The target was a DUF2695 domain-containing protein from Micrococcaceae.

Target sequence: MEEYTVTELEDALKVVKQLLPPRYECLACYLNRMLASRNCNGLKWCTTYRDLRAPRATAMERKFPDLGGYCDCEVLANIFHINDALWSSAEGGSADDAYVPACHKVRLGTIKPCELWLMRSGVQWGGGVFRSATRAS

Starting binder sequence: QRRRRRRRRRSEEELLEELSEKLEEAIMYLDYIDYRAERYGGGGAARRRARRIRREELRYLRRNHPRAIRQLIRILRRRGFLPPRRQ

Here is the predicted structure of the unmutated complex.
């Protein structure tokens, strides 16, 4: 008996078309895009991303709550932070806040964000929370 | 000459990467077939032809990437996006 039918594969592709992160899209950009039109429900989108693009990140459900991310919206708000320099460098320089830059891409297998996002790097107070290479001077 | 390196067993990540590339191509192709049938066919016969072509492409994918597709379906079932396997 086959493990799945052609009809089940067709159903799977319909689901994947709506859920699959494009190749090299980072977790943060994926969450930002998915939450724009969908409700937050625990770590549903984080775990979907992890299972499809970064299966070796098996500690994610343990580590994200320690960083203040108990659900997808908290992950996006508390663990990832907009790298203002890269979002504000859009052409024109106007105050058009609707602009969302295209993902700068990451390798497959990671849950780390692309350059558009800073990531919380520790639980120490203040200065260690959202460090990036932009302060390397 | 140097001996060929042994191939390592492909990891789950490598299988999903291969499948992801092929799935994106397949989804684009299947969408194109549906678009063409809707725009130029205009009838039930055109839709039946499009479904037949789509099933043939799905059979091709299953035949050529069986492990990657099995892994995909297992993931989708685990996350509740597909119903559990039938008995």
């Amino acid at each position: 008996m086959e493990e799945y039918t052609v009809t089940e594969l067709e159903d799977a592709l319909k689901v994947v078309k709506q859920l699959l992160p494009p190749r090299y899209e980072c977790l943060a950009c994926y969450l930002n895009r998915m939450l724009a039109s969908r409700n937050c429900n625990g770590l549903k989108w984080c775990t979907t991303y992890r299972d499809l693009r970064a299966p070796r990140a098996t500690a994610m459900e343990r580590k994200f709550p320690d960083l203040g991310g108990y659900c997808d919206c908290e992950v996006l708000a508390n663990i990832f932070h907009i790298n203002d320099a890269l979002w504000s460098s859009a052409e024109g320089g106007s105050a058009d806040d609707a602009y969302v830059p295209a993902c700068h891409k990451v390798r497959l297998g990671t849950i780390k964000p692309c350059e558009l996002w800073l990531m919380r790097s520790g639980v120490q107070w203040g200065g260690g929370v959202f460090r990036s290479a932009t302060r390397a001077s | 000459q140097r001996r060929r390196r042994r191939r390592r067993r492909r990891s789950e990540e490598e299988l999903l990467e291969e499948l992801s590339e092929k799935l994106e191509e397949a989804i684009m192709y299947l969408d194109y077939i549906d678009y063409r049938a809707e725009r130029y066919g205009g009838g039930g016969a055109a839709r039946r032809r499009a479904r037949r072509i789509r099933r043939e492409e799905l059979r091709y994918l299953r035949r050529n990437h069986p492990r990657a597709i099995r892994q995909l379906i297992r993931i989708l079932r685990r996350r509740g996006f597909l119903p559990p396997r039938r008995q």

All structures and binding outcomes described here were computed rather than measured.

The first candidate combined L72K and L76P in binder helix 3, where L72 had packed against target V16, and L76 against target A12 and V15. The pair was predicted to impair binding severely, and no reliable complex emerged. Lysine brings charge to a nonpolar patch and proline disrupts helices, so either could have been responsible.

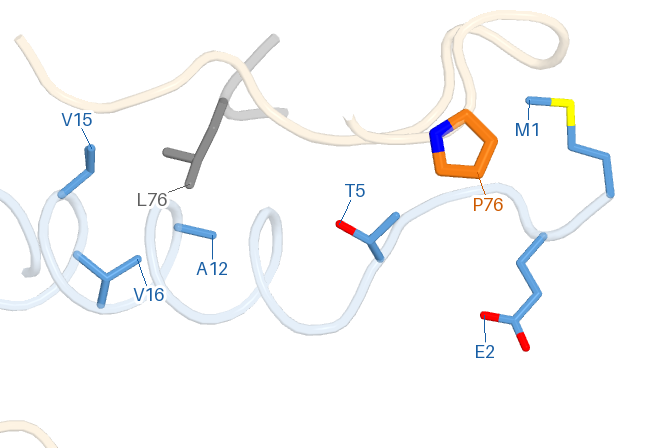
L76P overlaid on the earlier pose near target A12, V15 and V16, with the old side chain gray, the new one orange and target residues blue. Only one of the repeated predictions is pictured each time, with dashes for its possible hydrogen bonds; a bond that most other predictions lack is treated as absent in the text.

I69N replaced a helix 3 isoleucine that rested on target Y4 and L9. This candidate was expected to be a much weaker binder and had no dependable pose. A polar amide was probably a poor partner for those hydrophobic side chains.

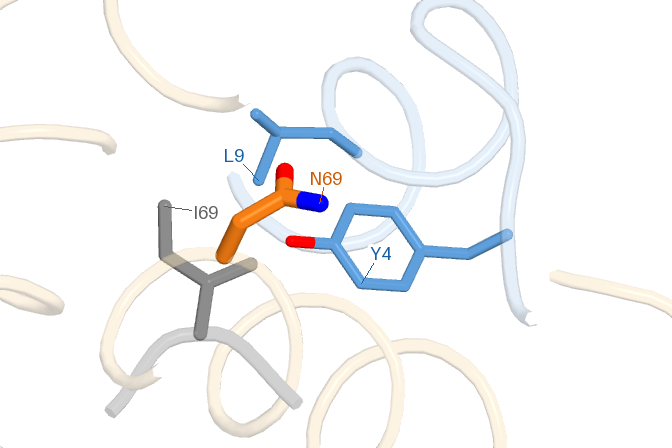
I69N overlaid on the earlier pose, with target Y4 and L9.

Next came L61F, at a helix 2 residue that grazed target L9 and L13, and Q87E, at a terminus with no lasting target contact. The candidate was predicted to bind far worse, and its placement was uncertain. The ring may have crowded the interface, but the substitutions were not tested separately.

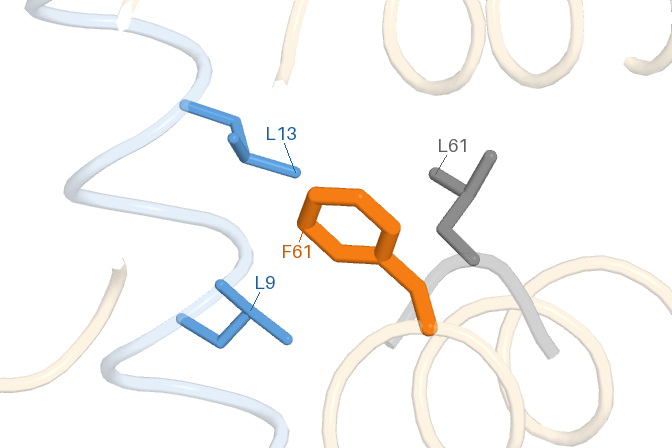
L61F with target L9 and L13.

L76F enlarged the binder leucine lying on target A12 and V15. It was computed to be unfavorable. Phenylalanine kept both contacts and also reached target V16 and L52, suggesting that fit mattered more here than added surface.

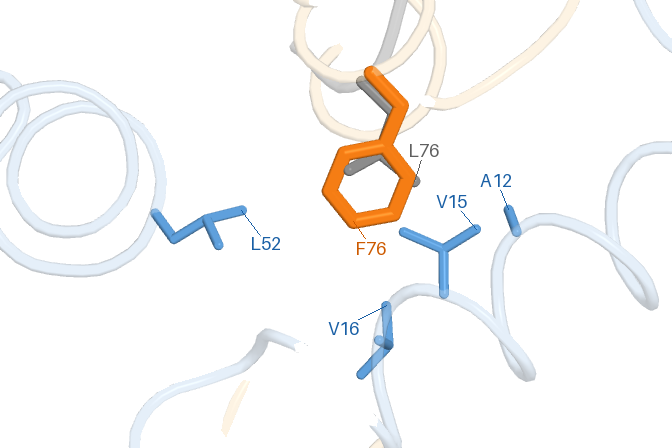
L76F with target A12, V15, V16 and L52.

E17D shortened an acidic side chain in helix 1 that packed against target L108. The substitution was predicted to improve binding, and this candidate became the incumbent. Aspartate retained L108 and added a salt bridge to target R23, although binder E24 stopped packing on that arginine. The shorter chain apparently placed its charge better.

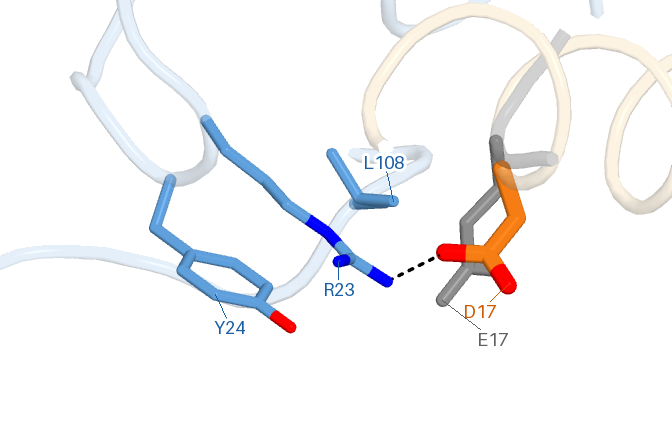
E17D with target R23, Y24 and L108.

R62D reversed a charge in helix 2, where the arginine had formed a salt bridge with target E2 and packed on target Y4. It was expected to reduce affinity. Aspartate still touched Y4 and hydrogen-bonded to it, but the E2 bridge and two salt bridges elsewhere disappeared, plausibly accounting for the decline.

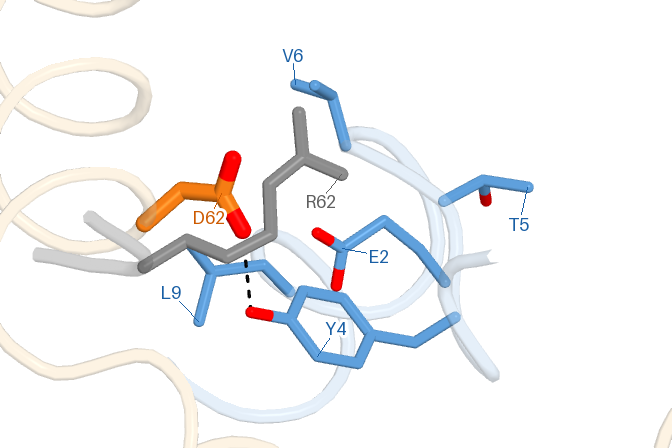
R62D with target E2, Y4, V6 and L9.

R55N and L58S were introduced together in helix 2. R55 had no stable partner, whereas L58 contacted target V6, L9, E10 and L13. The candidate was predicted to bind worse. Serine retained only V6, asparagine merely brushed it, and the binder shifted. Lost leucine packing was a likely cause, though it was not isolated.

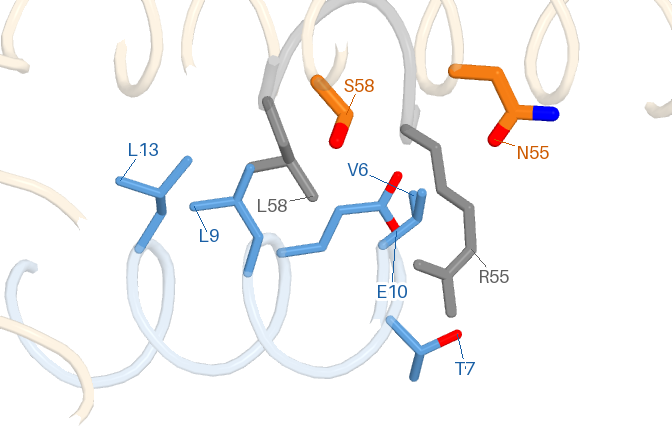
L58S and R55N with target V6, T7, L9, E10 and L13.

Another candidate paired L76I, at the contact with target A12 and V15, with the reversion D17E, at the contact with target R23 and L108. A large reduction in affinity was expected. E17 made no persistent contact, while I76 touched target A12, V15 and V16. The reversion undid an earlier gain, and isoleucine's branching near the backbone may also have suited the helix less well.

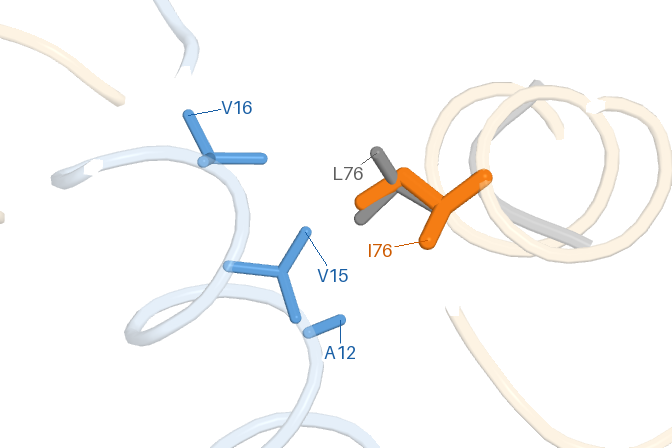
L76I with target A12, V15 and V16.

R62K kept the positive charge of the binder residue that met target E2 and Y4. It was computed to be unfavorable. Lysine packed on Y4 and hydrogen-bonded to its backbone but, like aspartate, made no bridge to E2. Arginine's reach and broad charged tip may therefore have mattered beyond charge alone.

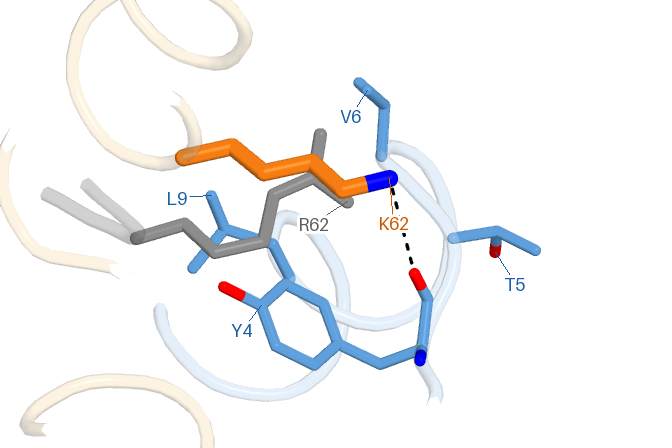
R62K, with the old binder overlaid on the new pose, near target Y4, V6 and L9.

S20T added a methyl group to a helix 1 serine that touched target R23 and hydrogen-bonded to target R53. It was predicted to impair binding. Threonine preserved both interactions and added packing on R53, so the local contacts did not explain the result. Farther away, binder R70 lost a salt bridge to target E3.

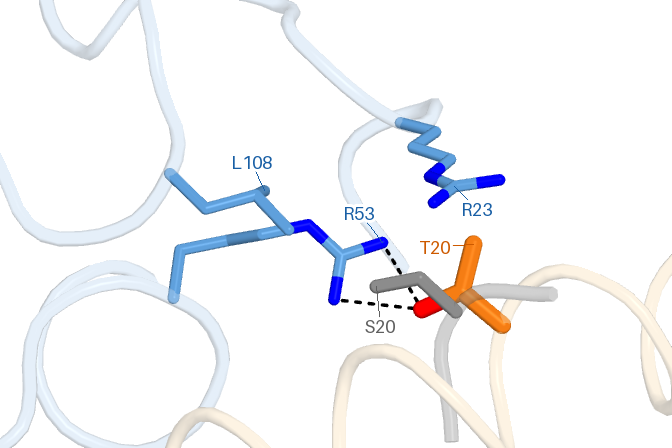
S20T with target R23, R53 and L108.

E21R and E24D altered two helix 1 glutamates, the first packed against target R23 and the second hydrogen-bonded to its backbone. This candidate was expected to be a far weaker binder. Neither replacement held a target contact, and binder D17 lost target R23 and L108. Repulsion between arginines and the shorter reach of aspartate could both have contributed.

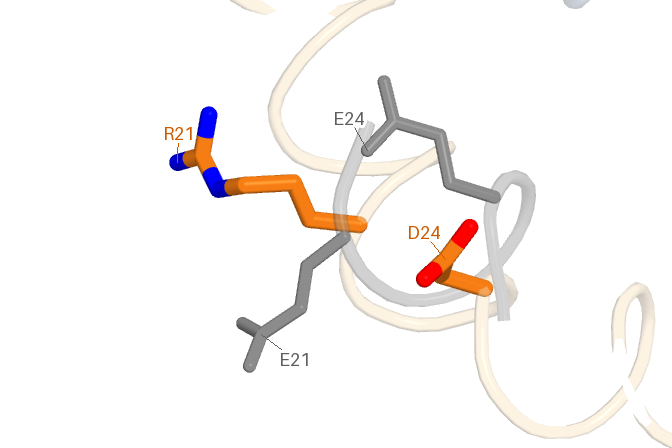
E24D and E21R, with the old binder overlaid on the new pose and no target residue close enough to draw.

D31Q neutralized a helix 1 aspartate that packed against target K17 and formed a salt bridge with it. The candidate was predicted to bind worse. Glutamine only skimmed the lysine, and binder D17 again lost its bridge to target R23. The charge pair at position 31 probably helped hold this helix in place.

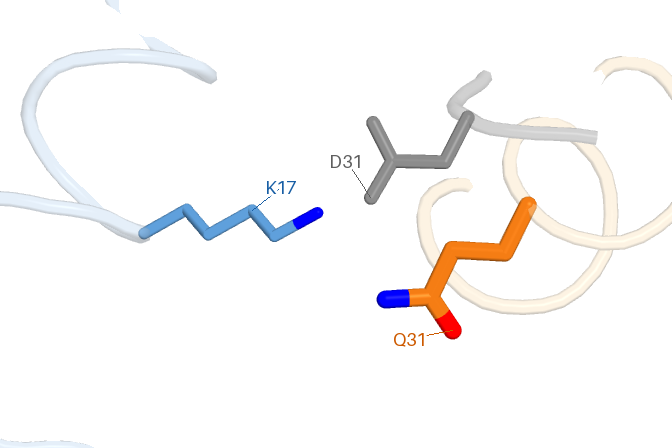
D31Q with target K17.

E21Q, at the contact with target R23, was combined with L30E, at a helix 1 leucine lightly touching target L13. The pair was computed to be strongly unfavorable. Q21 hydrogen-bonded to R23, E30 grazed target K17, and binder L58 lost target V6. Replacing a leucine with a charge may have disturbed helix packing, but neither substitution was examined alone.

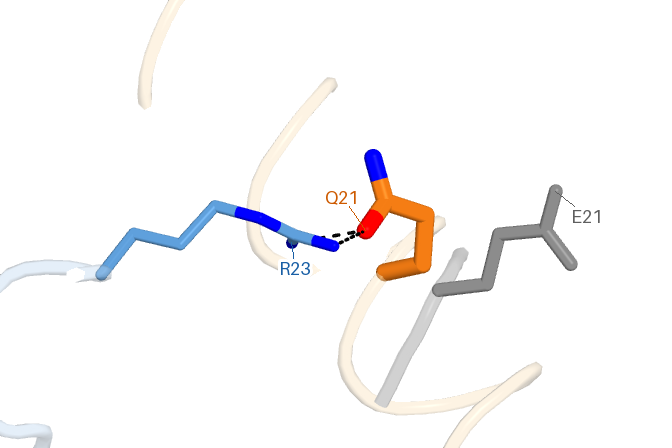
E21Q, with the old binder overlaid on the new pose, beside target R23.

S20W and E21P changed neighboring binder residues that both touched target R23, with S20 also hydrogen-bonding to target R53. Together they were expected to enhance affinity greatly, and the candidate became the incumbent, retaining D17. Tryptophan gave up the hydrogen bond but spread across target V16, L20 and R23, while proline kept contact with R23. Binder L76 also gained target L20. Covering this nonpolar surface, beyond the reach of serine or threonine, may have driven the gain, although the share owed to proline was unknown.

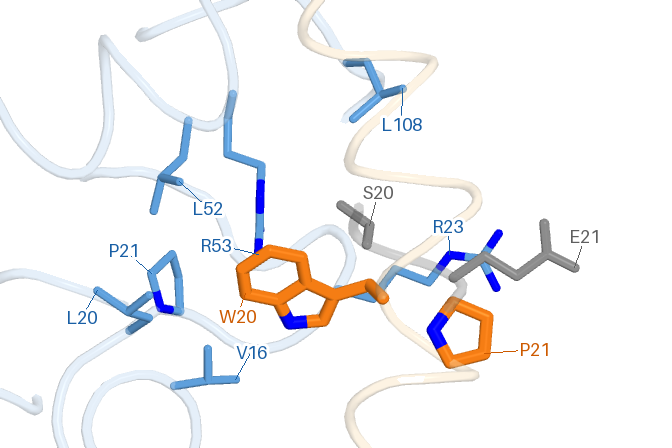
S20W and E21P with target V16, L20, R23 and R53.

I69S placed a small polar residue at the binder's contact with target Y4 and L9. It was predicted to bind much worse. Serine kept Y4 but lost L9, and binder L23 lost target L13 and V16. Together with the asparagine result, this suggested a need for hydrophobic bulk at position 69.

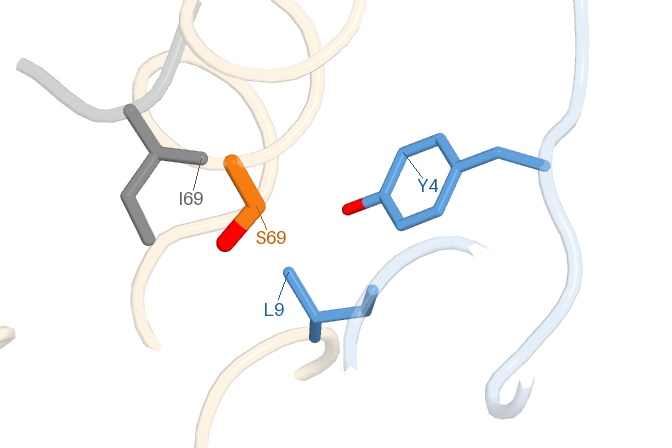
I69S with target Y4 and L9.

L58I was paired with F81Y. Binder L58 lay against target V6, L9, E10 and L13, and the loop residue F81 against target V15, L19, K44, W45 and T48. The combination was predicted to impair binding sharply. Isoleucine kept all of leucine's partners, whereas tyrosine hydrogen-bonded to T48 and lost K44 and W45. Accommodating the hydroxyl may have displaced the ring, but an effect of the isoleucine could not be excluded.

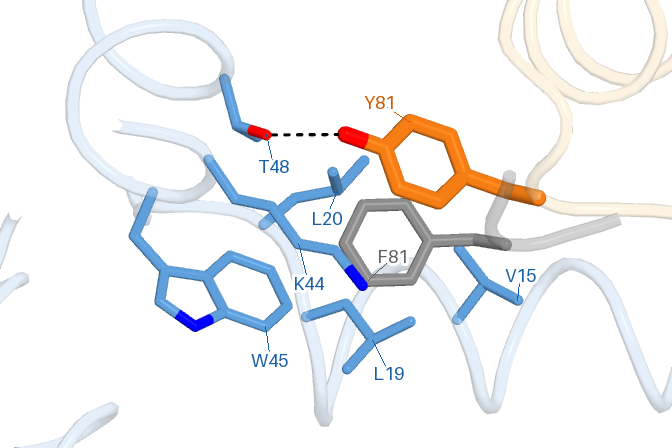
F81Y with target V15, L19, K44, W45 and T48.

The best design overall carried E17D, S20W and E21P. It had a confidently modelled interface and was predicted to bind far better than the starting design.

Final binder sequence: QRRRRRRRRRSEEELLDELWPKLEEAIMYLDYIDYRAERYGGGGAARRRARRIRREELRYLRRNHPRAIRQLIRILRRRGFLPPRRQ

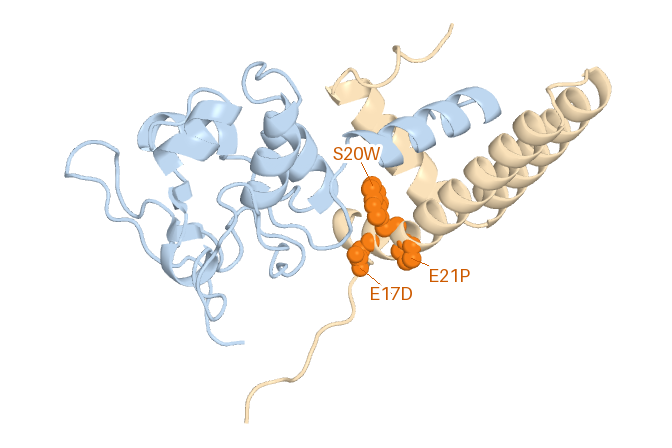
The final complex, with the target pale blue, the binder pale orange and side chains that differ from the start shown as orange spheres.

For this target, the predictions favored well-fitted hydrophobic side chains along the helix running from target V6 to L19 and the residues flanking it. The clearest cases were binder I69 against target Y4 and L9, and binder L76 against target A12, V15 and L20. Paired substitutions gave less direct support for leucine at binder position 58, phenylalanine at 81, and tryptophan at 20 covering target V16, L20 and R23, with proline beside it.

Around this core, the predictions favored aspartates at binder positions 17 and 31, opposite target R23 and K17. Arginine was preferred at binder position 62 beside target Y4, although its bridge to target E2 was absent from the final model. The changes to avoid were polar replacements in the hydrophobic core, removal of the charge facing target K17, and, at binder position 76, extra bulk that added contacts without improving predicted binding.